The target is an alkaline proteinase inhibitor/outer membrane lipoprotein Omp19 domain-containing protein from Alphaproteobacteria, possibly a single domain of it. The binder is a nanobody, numbered sequentially along its chain. All structures and outcomes here are computed, and none has been measured.

Target: MFADVGAAHAQNYAWRTDVLPSLEGTWVKRGQDCTKDTSLIMIFSAGGYRWRKAPTDWGYARGKYSWQQGATSTAFRLQRFNVESGADFLFTVVGDEMRKFTYASGRLVRFERCPD

Starting design: QVQLVESGGGVVQTGDSLMLSCTVSGHDISNYDVGWFRQTPRKQREFVAAISDDGTSTIYGNSVKGRFTVSRDNAKNMVYLRMNSLKPEDTAVYFCAVDTNLDILRVPSSAYDYWGQGTQVTVSS

The predicted pose of the binder on its target:
């Protein structure tokens, strides 16, 4: 009895605007300082996330999350012109660590929670 | 403001090697994945190679795999493209570009945030 390989995280969770509660907030790339404008920051909220491209330049990714009550991870799908597609990222929260996994590349980047 | 400048282009012969450099100013390159692209007047911009922010992952386009090597020296804020066994079909303007979201090593050029002006490489028969 086995889950589908490569699609094990593609269970039929609804795509929603609500951010996973444990993911919401501000995160810095592992080992960097949340107070420095040279640091890679990600900020998650309803409807998408922002990230620092450069000291005074920010990006924004609109999209939807897919997670169930009590989950520690969420898929994220970027907003597109056409019909719905699969997940672009998997965000996993373990305490004060967040892991960003990119499905298309297999890339994993680790972040740490910033203090409020 | 972030600026990227390519250098090292030129005219070489089939079979030669050439190394391109990309210098980044205005920010720390260690926060960026870096991609190399190339363009001829008659073709869409082609992905060449990419390297992760810490240098531990690299990806190559099928037409250059085995011949080109991408590398980086974060202390010098530089990324390199070593091109071996050059062929006439490698003739193009070569661009470096950075992905600030650290999510994409091989996606279309539209995913890269900052771009250099390009350096011409011409490979003669």
């Amino acid at each position: 009895m086995f889950a589908d390989v490569g699609a094990a995280h593609a269970q039929n969770y609804a795509w929603r605007t609500d951010v996973l509660p444990s993911l919401e907030g501000t995160w810095v790339k592992r080992g960097q300082d949340c107070t420095k404008d040279t640091s890679l920051i990600m900020i998650f909220s309803a409807g998408g996330y922002r990230w620092r491209k450069a000291p005074t330049d920010w990006g924004y990714a609109r999209g939807k999350y897919s997670w169930q009550q009590g989950a520690t991870s969420t898929a994220f799908r970027l907003q597109r012109f056409n019909v719905e597609s699969g997940a672009d990222f998997l965000f996993t929260v373990v305490g004060d660590e967040m892991r960003k996994f990119t499905y298309a590349s297999g890339r994993l980047v680790r972040f740490e929670r910033c203090p409020d | 403001q972030v600026q990227l400048v390519e250098s090292g282009g030129g005219v070489v012969q089939t079979g030669d090697s050439l190394m391109l450099s990309c210098t980044v100013s205005g920010h720390d390159i260690s926060n960026y994945d870096v991609g190399w692209f190339r363009q001829t007047p008659r073709k869409q911009r082609e992905f060449v190679a990419a390297i992760s922010d810490d240098g531990t992952s690299t990806i190559y386009g099928n037409s250059v795999k085995g011949r080109f090597t991408v590398s980086r020296d974060n202390a010098k804020n530089m990324v390199y493209l070593r091109m071996n066994s050059l062929k006439p079909e490698d003739t193009a303007v070569y661009f470096c570009a950075v992905d600030t979201n650290l999510d994409i090593l091989r996606v279309p050029s539209s995913a890269y945030d900052y771009w250099g002006q390009g350096t011409q490489v011409t490979v003669s028969s």

The nanobody starts out lying across the target's strands and adjoining loops. Its Asp33, Asp53 and Asp113 form salt bridges with a basic set of target residues: Lys29, Lys53 and Arg107. CDR1 reaches the target's loops around Gln32 and Thr38, while CDR3 runs over Trp51 and Phe89. Each variant is compared with the parent, the best design up to that point.

Q: What does N101M, in CDR3, do?

A: Predicted affinity increases, and this variant becomes the parent. Met101 gives up the asparagine's hydrogen bonds to target Tyr49 and Lys100, but keeps the packing on Trp51 and the backbone hydrogen bond to Lys100. The binder's Val2 also gains contact with target Ala54. A flexible, greasy chain may suit this aromatic surface better than a short amide.

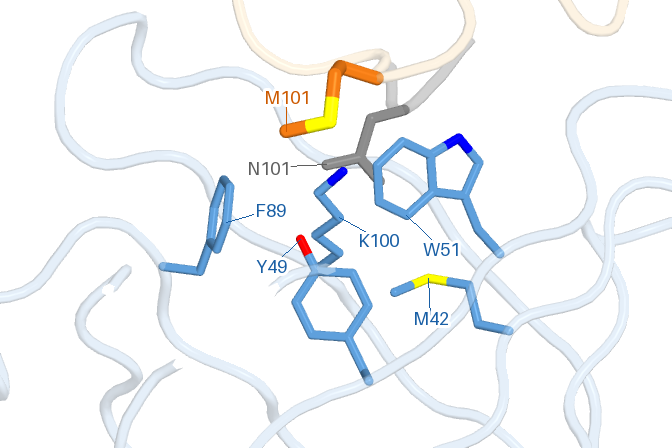
N101M near target Tyr49, Trp51, Phe89 and Lys100, with the old side chain gray, the new one orange and target residues blue. Dashes in these pictures mark polar contacts in a single prediction; the description keeps to bonds found in a majority of the models.

Q: How does T100S, next door, fare?

A: Computed binding goes up, and the mutation is kept. Like threonine, serine hydrogen-bonds to target Trp51 and rests against Lys53. The binder's Tyr32 now packs on that lysine too, so removing a methyl group may let the loops settle closer.

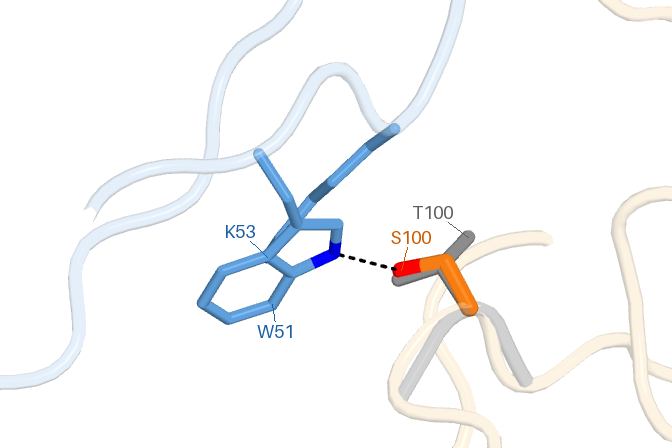
T100S with target Trp51 and Lys53.

Q: What follows from S52D in CDR2 together with M101K in CDR3?

A: The pair raises predicted affinity, and both enter the parent. Asp52 lies against target Arg107, which serine only grazed. Lys101 retains methionine's contacts with target Trp51 and Lys100, plausibly through its similarly long hydrocarbon stem and its backbone. This variant alone cannot separate the two mutations.

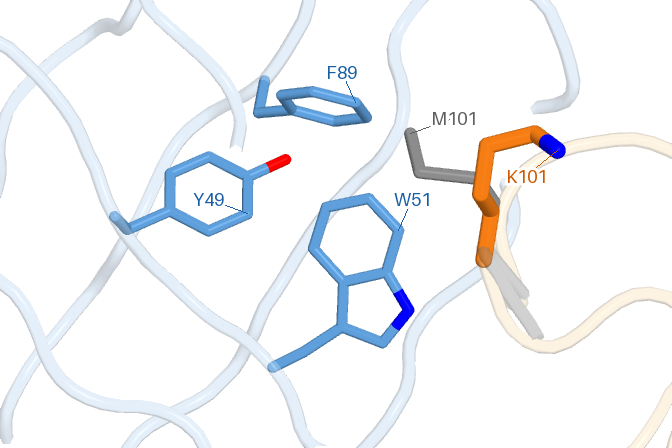
M101K with target Tyr49, Trp51 and Phe89.

Q: What happens with D53Y, in CDR2?

A: Computed binding holds level, so the parent stays. Salt bridges to target Lys29 and Arg107 give way to ring packing on Arg107 and Val109. The binder's Ser30 gains a hydrogen bond to Lys29, while its Asp52 loses contact with Arg107. The gains appear to offset the losses.

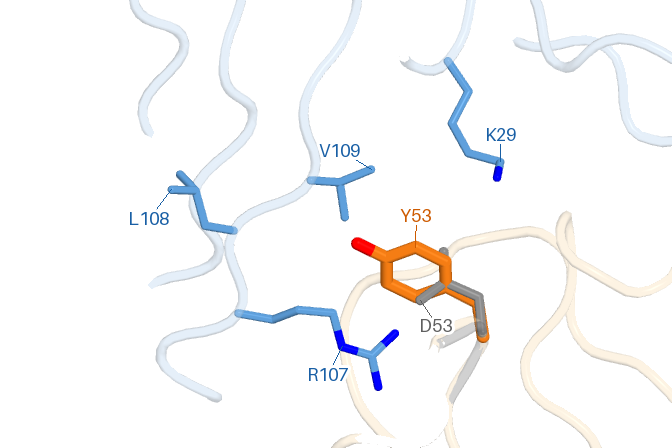
D53Y with target Lys29, Arg107, Leu108 and Val109.

Q: And D113F, late in CDR3?

A: Predicted affinity decreases sharply, and the variant is dropped. Aspartate forms a salt bridge with target Lys53, whereas phenylalanine finds no lasting partner. The binder's Tyr114 also loses its packing on Lys53, and its Lys101 slips off Trp51, suggesting that the charge pair steadies much of CDR3.

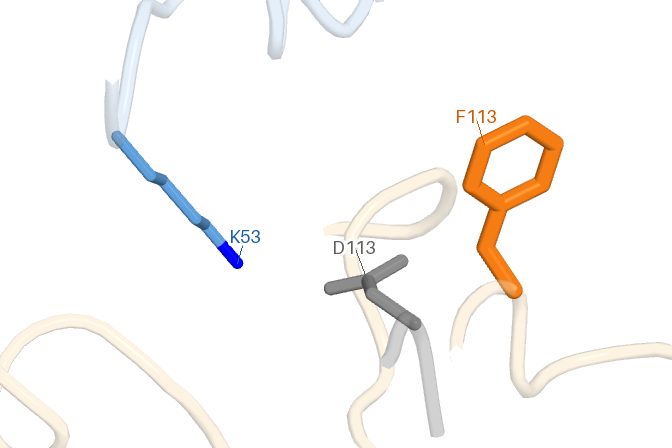
D113F with target Lys53.

Q: What if D52S restores the original CDR2 residue?

A: Predicted affinity is essentially unchanged, and the parent keeps Asp52. Serine again only brushes target Arg107. Since that contact seems dispensable, M101K probably accounts for the earlier joint gain, although the contacts do not show why lysine outdoes methionine.

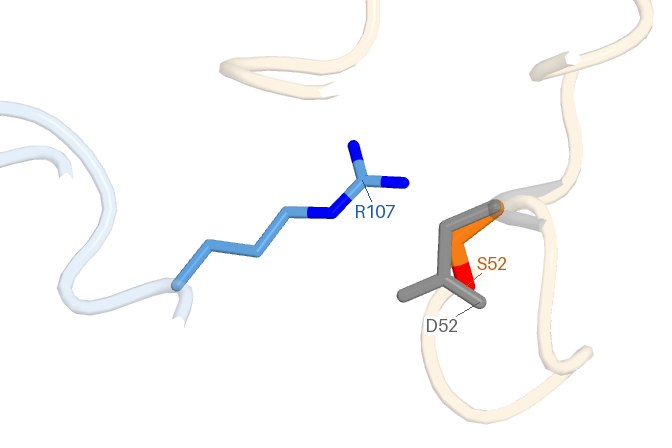
D52S with target Arg107.

Q: How does the design respond to D33Q, in CDR1?

A: Computed binding goes down steeply, and the mutation is discarded. Asp33 makes a salt bridge with target Arg107, which neutral glutamine cannot reproduce. The variant has no reliable modelled placement, so its contacts are unknown, but the charge pair is a likely anchor.

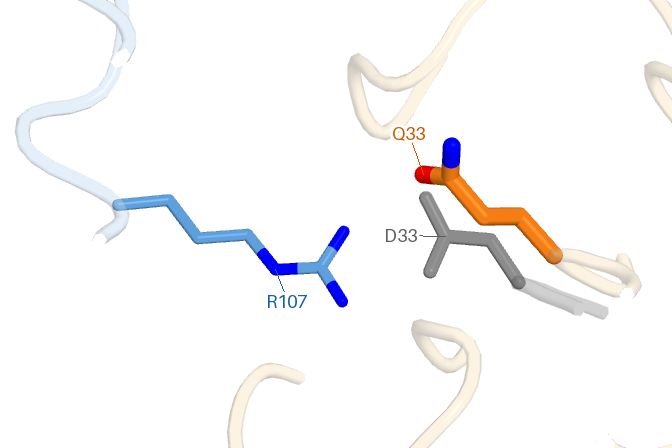
D33Q with target Arg107.

Q: What comes of combining D113N and Y114H in CDR3?

A: There is a large decrease in predicted affinity, so neither is kept. Asn113 lacks the charge for a salt bridge and scarcely reaches target Lys53. His114 loses tyrosine's packing on target Lys53 and Ala54 and its hydrogen bond to Asp57. Either could be responsible, though the result agrees with D113F in suggesting that the acid matters.

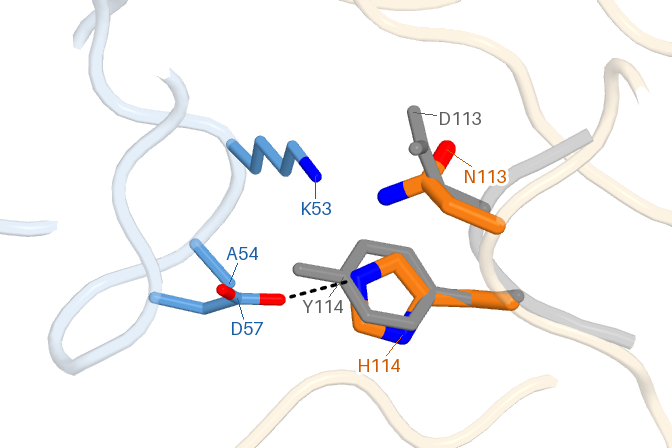
D113N and Y114H with target Lys53, Ala54 and Asp57.

Q: What about G26L with S30T, both in CDR1?

A: Computed binding hardly moves, and the parent stands. Leu26, like glycine, only skims target Thr38. Thr30 keeps the hydrogen bond to target Lys29, which comes from the backbone and so need not depend on the side chain.

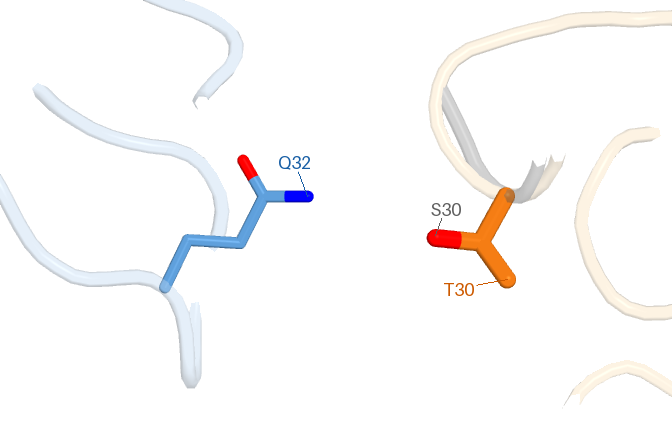
S30T with target Gln32.

Q: How does Y32W in CDR1 fare alongside D52E in CDR2?

A: The pair leaves predicted affinity about where it was and is not adopted. Trp32 keeps tyrosine's hydrogen bond to the backbone of target Lys53 but loses its packing there. The longer Glu52 adds a salt bridge to target Arg107. These effects may cancel, or both may be small.

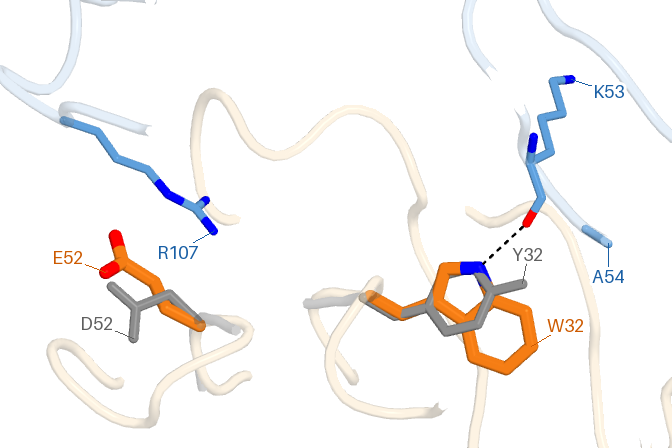
Y32W and D52E with target Lys53, Ala54 and Arg107.

Q: What is the effect of I104Q, in CDR3?

A: Computed binding stays much the same, as does the parent. Isoleucine rests on target Ser105, while glutamine makes only glancing contact with target Ala104, Ser105 and Arg107. Packing against this small polar loop residue apparently contributes little.

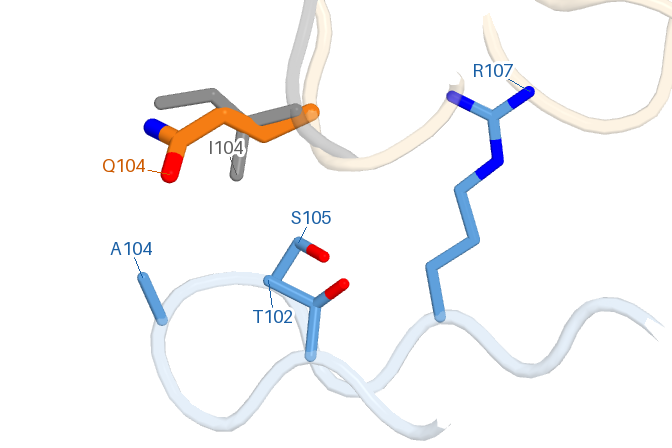
I104Q with target Thr102, Ala104, Ser105 and Arg107.

Q: Where does N31F, in CDR1, lead?

A: Predicted affinity decreases, and the parent keeps Asn31. The asparagine hydrogen-bonds to target Gln32 and the backbone of Thr38. Phenylalanine spreads over target Thr38, Ser39, Leu40, Arg52 and Lys53 but cannot make those bonds. Broader contact seems a poor exchange for polar pairing here.

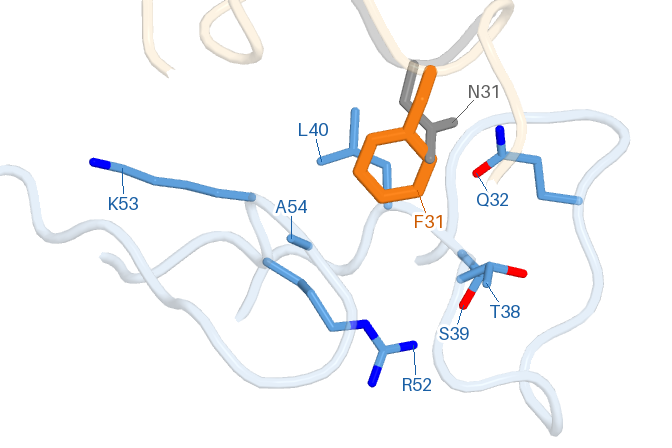
N31F with target Gln32, Thr38, Ser39, Leu40, Arg52 and Lys53.

Q: What results from D52A in CDR2 plus S100W in CDR3?

A: Computed binding goes far down, and both are set aside. Ala52 is nearly out of reach of target Arg107. Trp100 packs on target Trp51 and Lys53 without serine's hydrogen bond, and the binder's Lys101, Asp113 and Tyr114 lose packing on those residues. Because shrinking position 52 was tolerated earlier, crowding by tryptophan is the likelier cause.

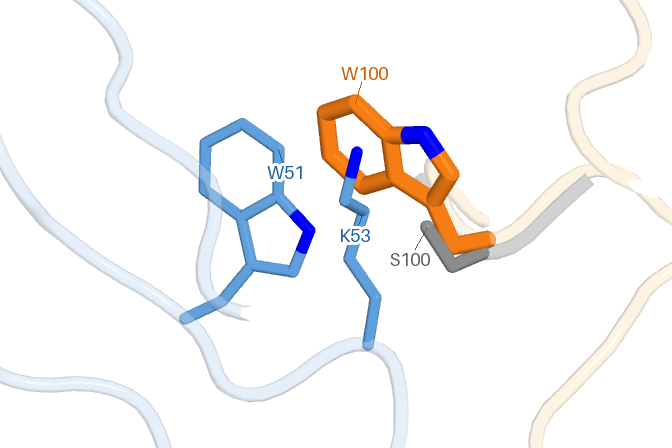
S100W with target Trp51 and Lys53.

Q: What does D103Y, in CDR3, bring?

A: A steep fall in predicted affinity leaves the parent in place. Asp103 fits against target Phe89 and Thr102, with a backbone hydrogen bond to Ser105. With tyrosine, the complex cannot be modelled with confidence. The ring may be too large, or the charge may be missed.

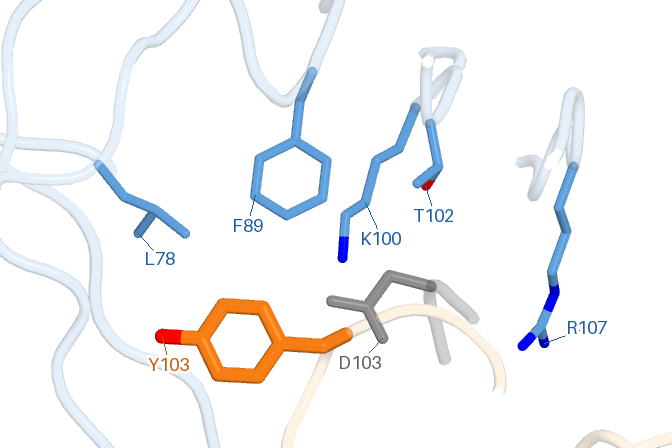
D103Y with target Leu78, Phe89, Lys100, Thr102 and Arg107.

Q: How do D28R in CDR1 and S100V in CDR3 fare together?

A: Predicted affinity decreases greatly, and neither is carried forward. Asp28 only grazes target Gln32 and Thr38, and arginine makes no stable contact. Val100 packs on target Trp51 and Lys53 but loses the hydrogen bond to Trp51. Valine is about the size of the original threonine, which points to the missing hydroxyl, although the charge reversal at 28 may contribute.

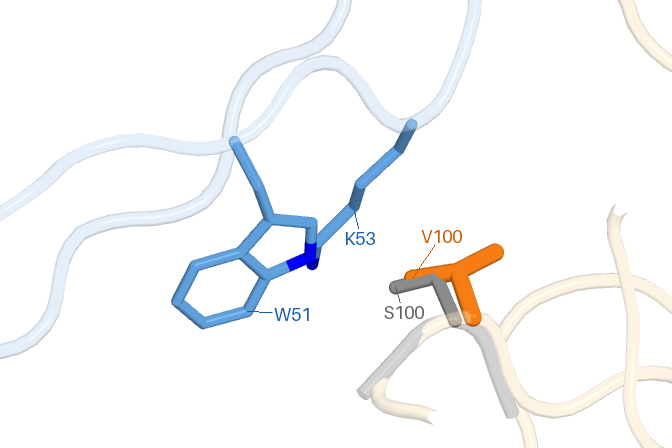
S100V with target Trp51 and Lys53.

The best design overall is the third variant, carrying S52D, T100S and N101K. Its computed binding is far above that of the starting design, and its interface is modelled with confidence.

Final design: QVQLVESGGGVVQTGDSLMLSCTVSGHDISNYDVGWFRQTPRKQREFVAAIDDDGTSTIYGNSVKGRFTVSRDNAKNMVYLRMNSLKPEDTAVYFCAVDSKLDILRVPSSAYDYWGQGTQVTVSS

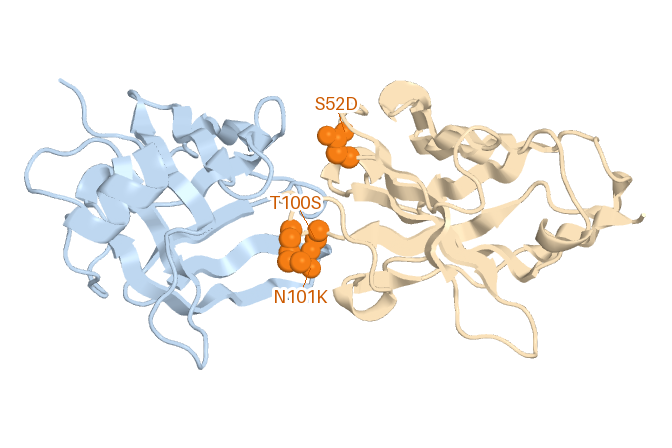
The whole final complex, with the target pale blue, the binder pale orange and side chains that differ from the start as orange spheres.

Against this target, the predictions favor acids at binder positions 33 and 113, facing target Arg107 and Lys53. Around target Trp51, they favor a small hydroxyl side chain at binder position 100, preferably serine, and a long flexible one at 101, probably lysine. They also support keeping the binder's Asn31 for its hydrogen bonds, Asp103 for its fit by target Phe89, and, less certainly, Tyr114. Binder positions 26, 30, 32, 52, 53 and 104 appear more forgiving of the substitutions tried. Designs are predicted to fare worse when they remove the acid at 33 or 113, lose the hydroxyl at 100, or put a bulky aromatic at 31, 100 or 103.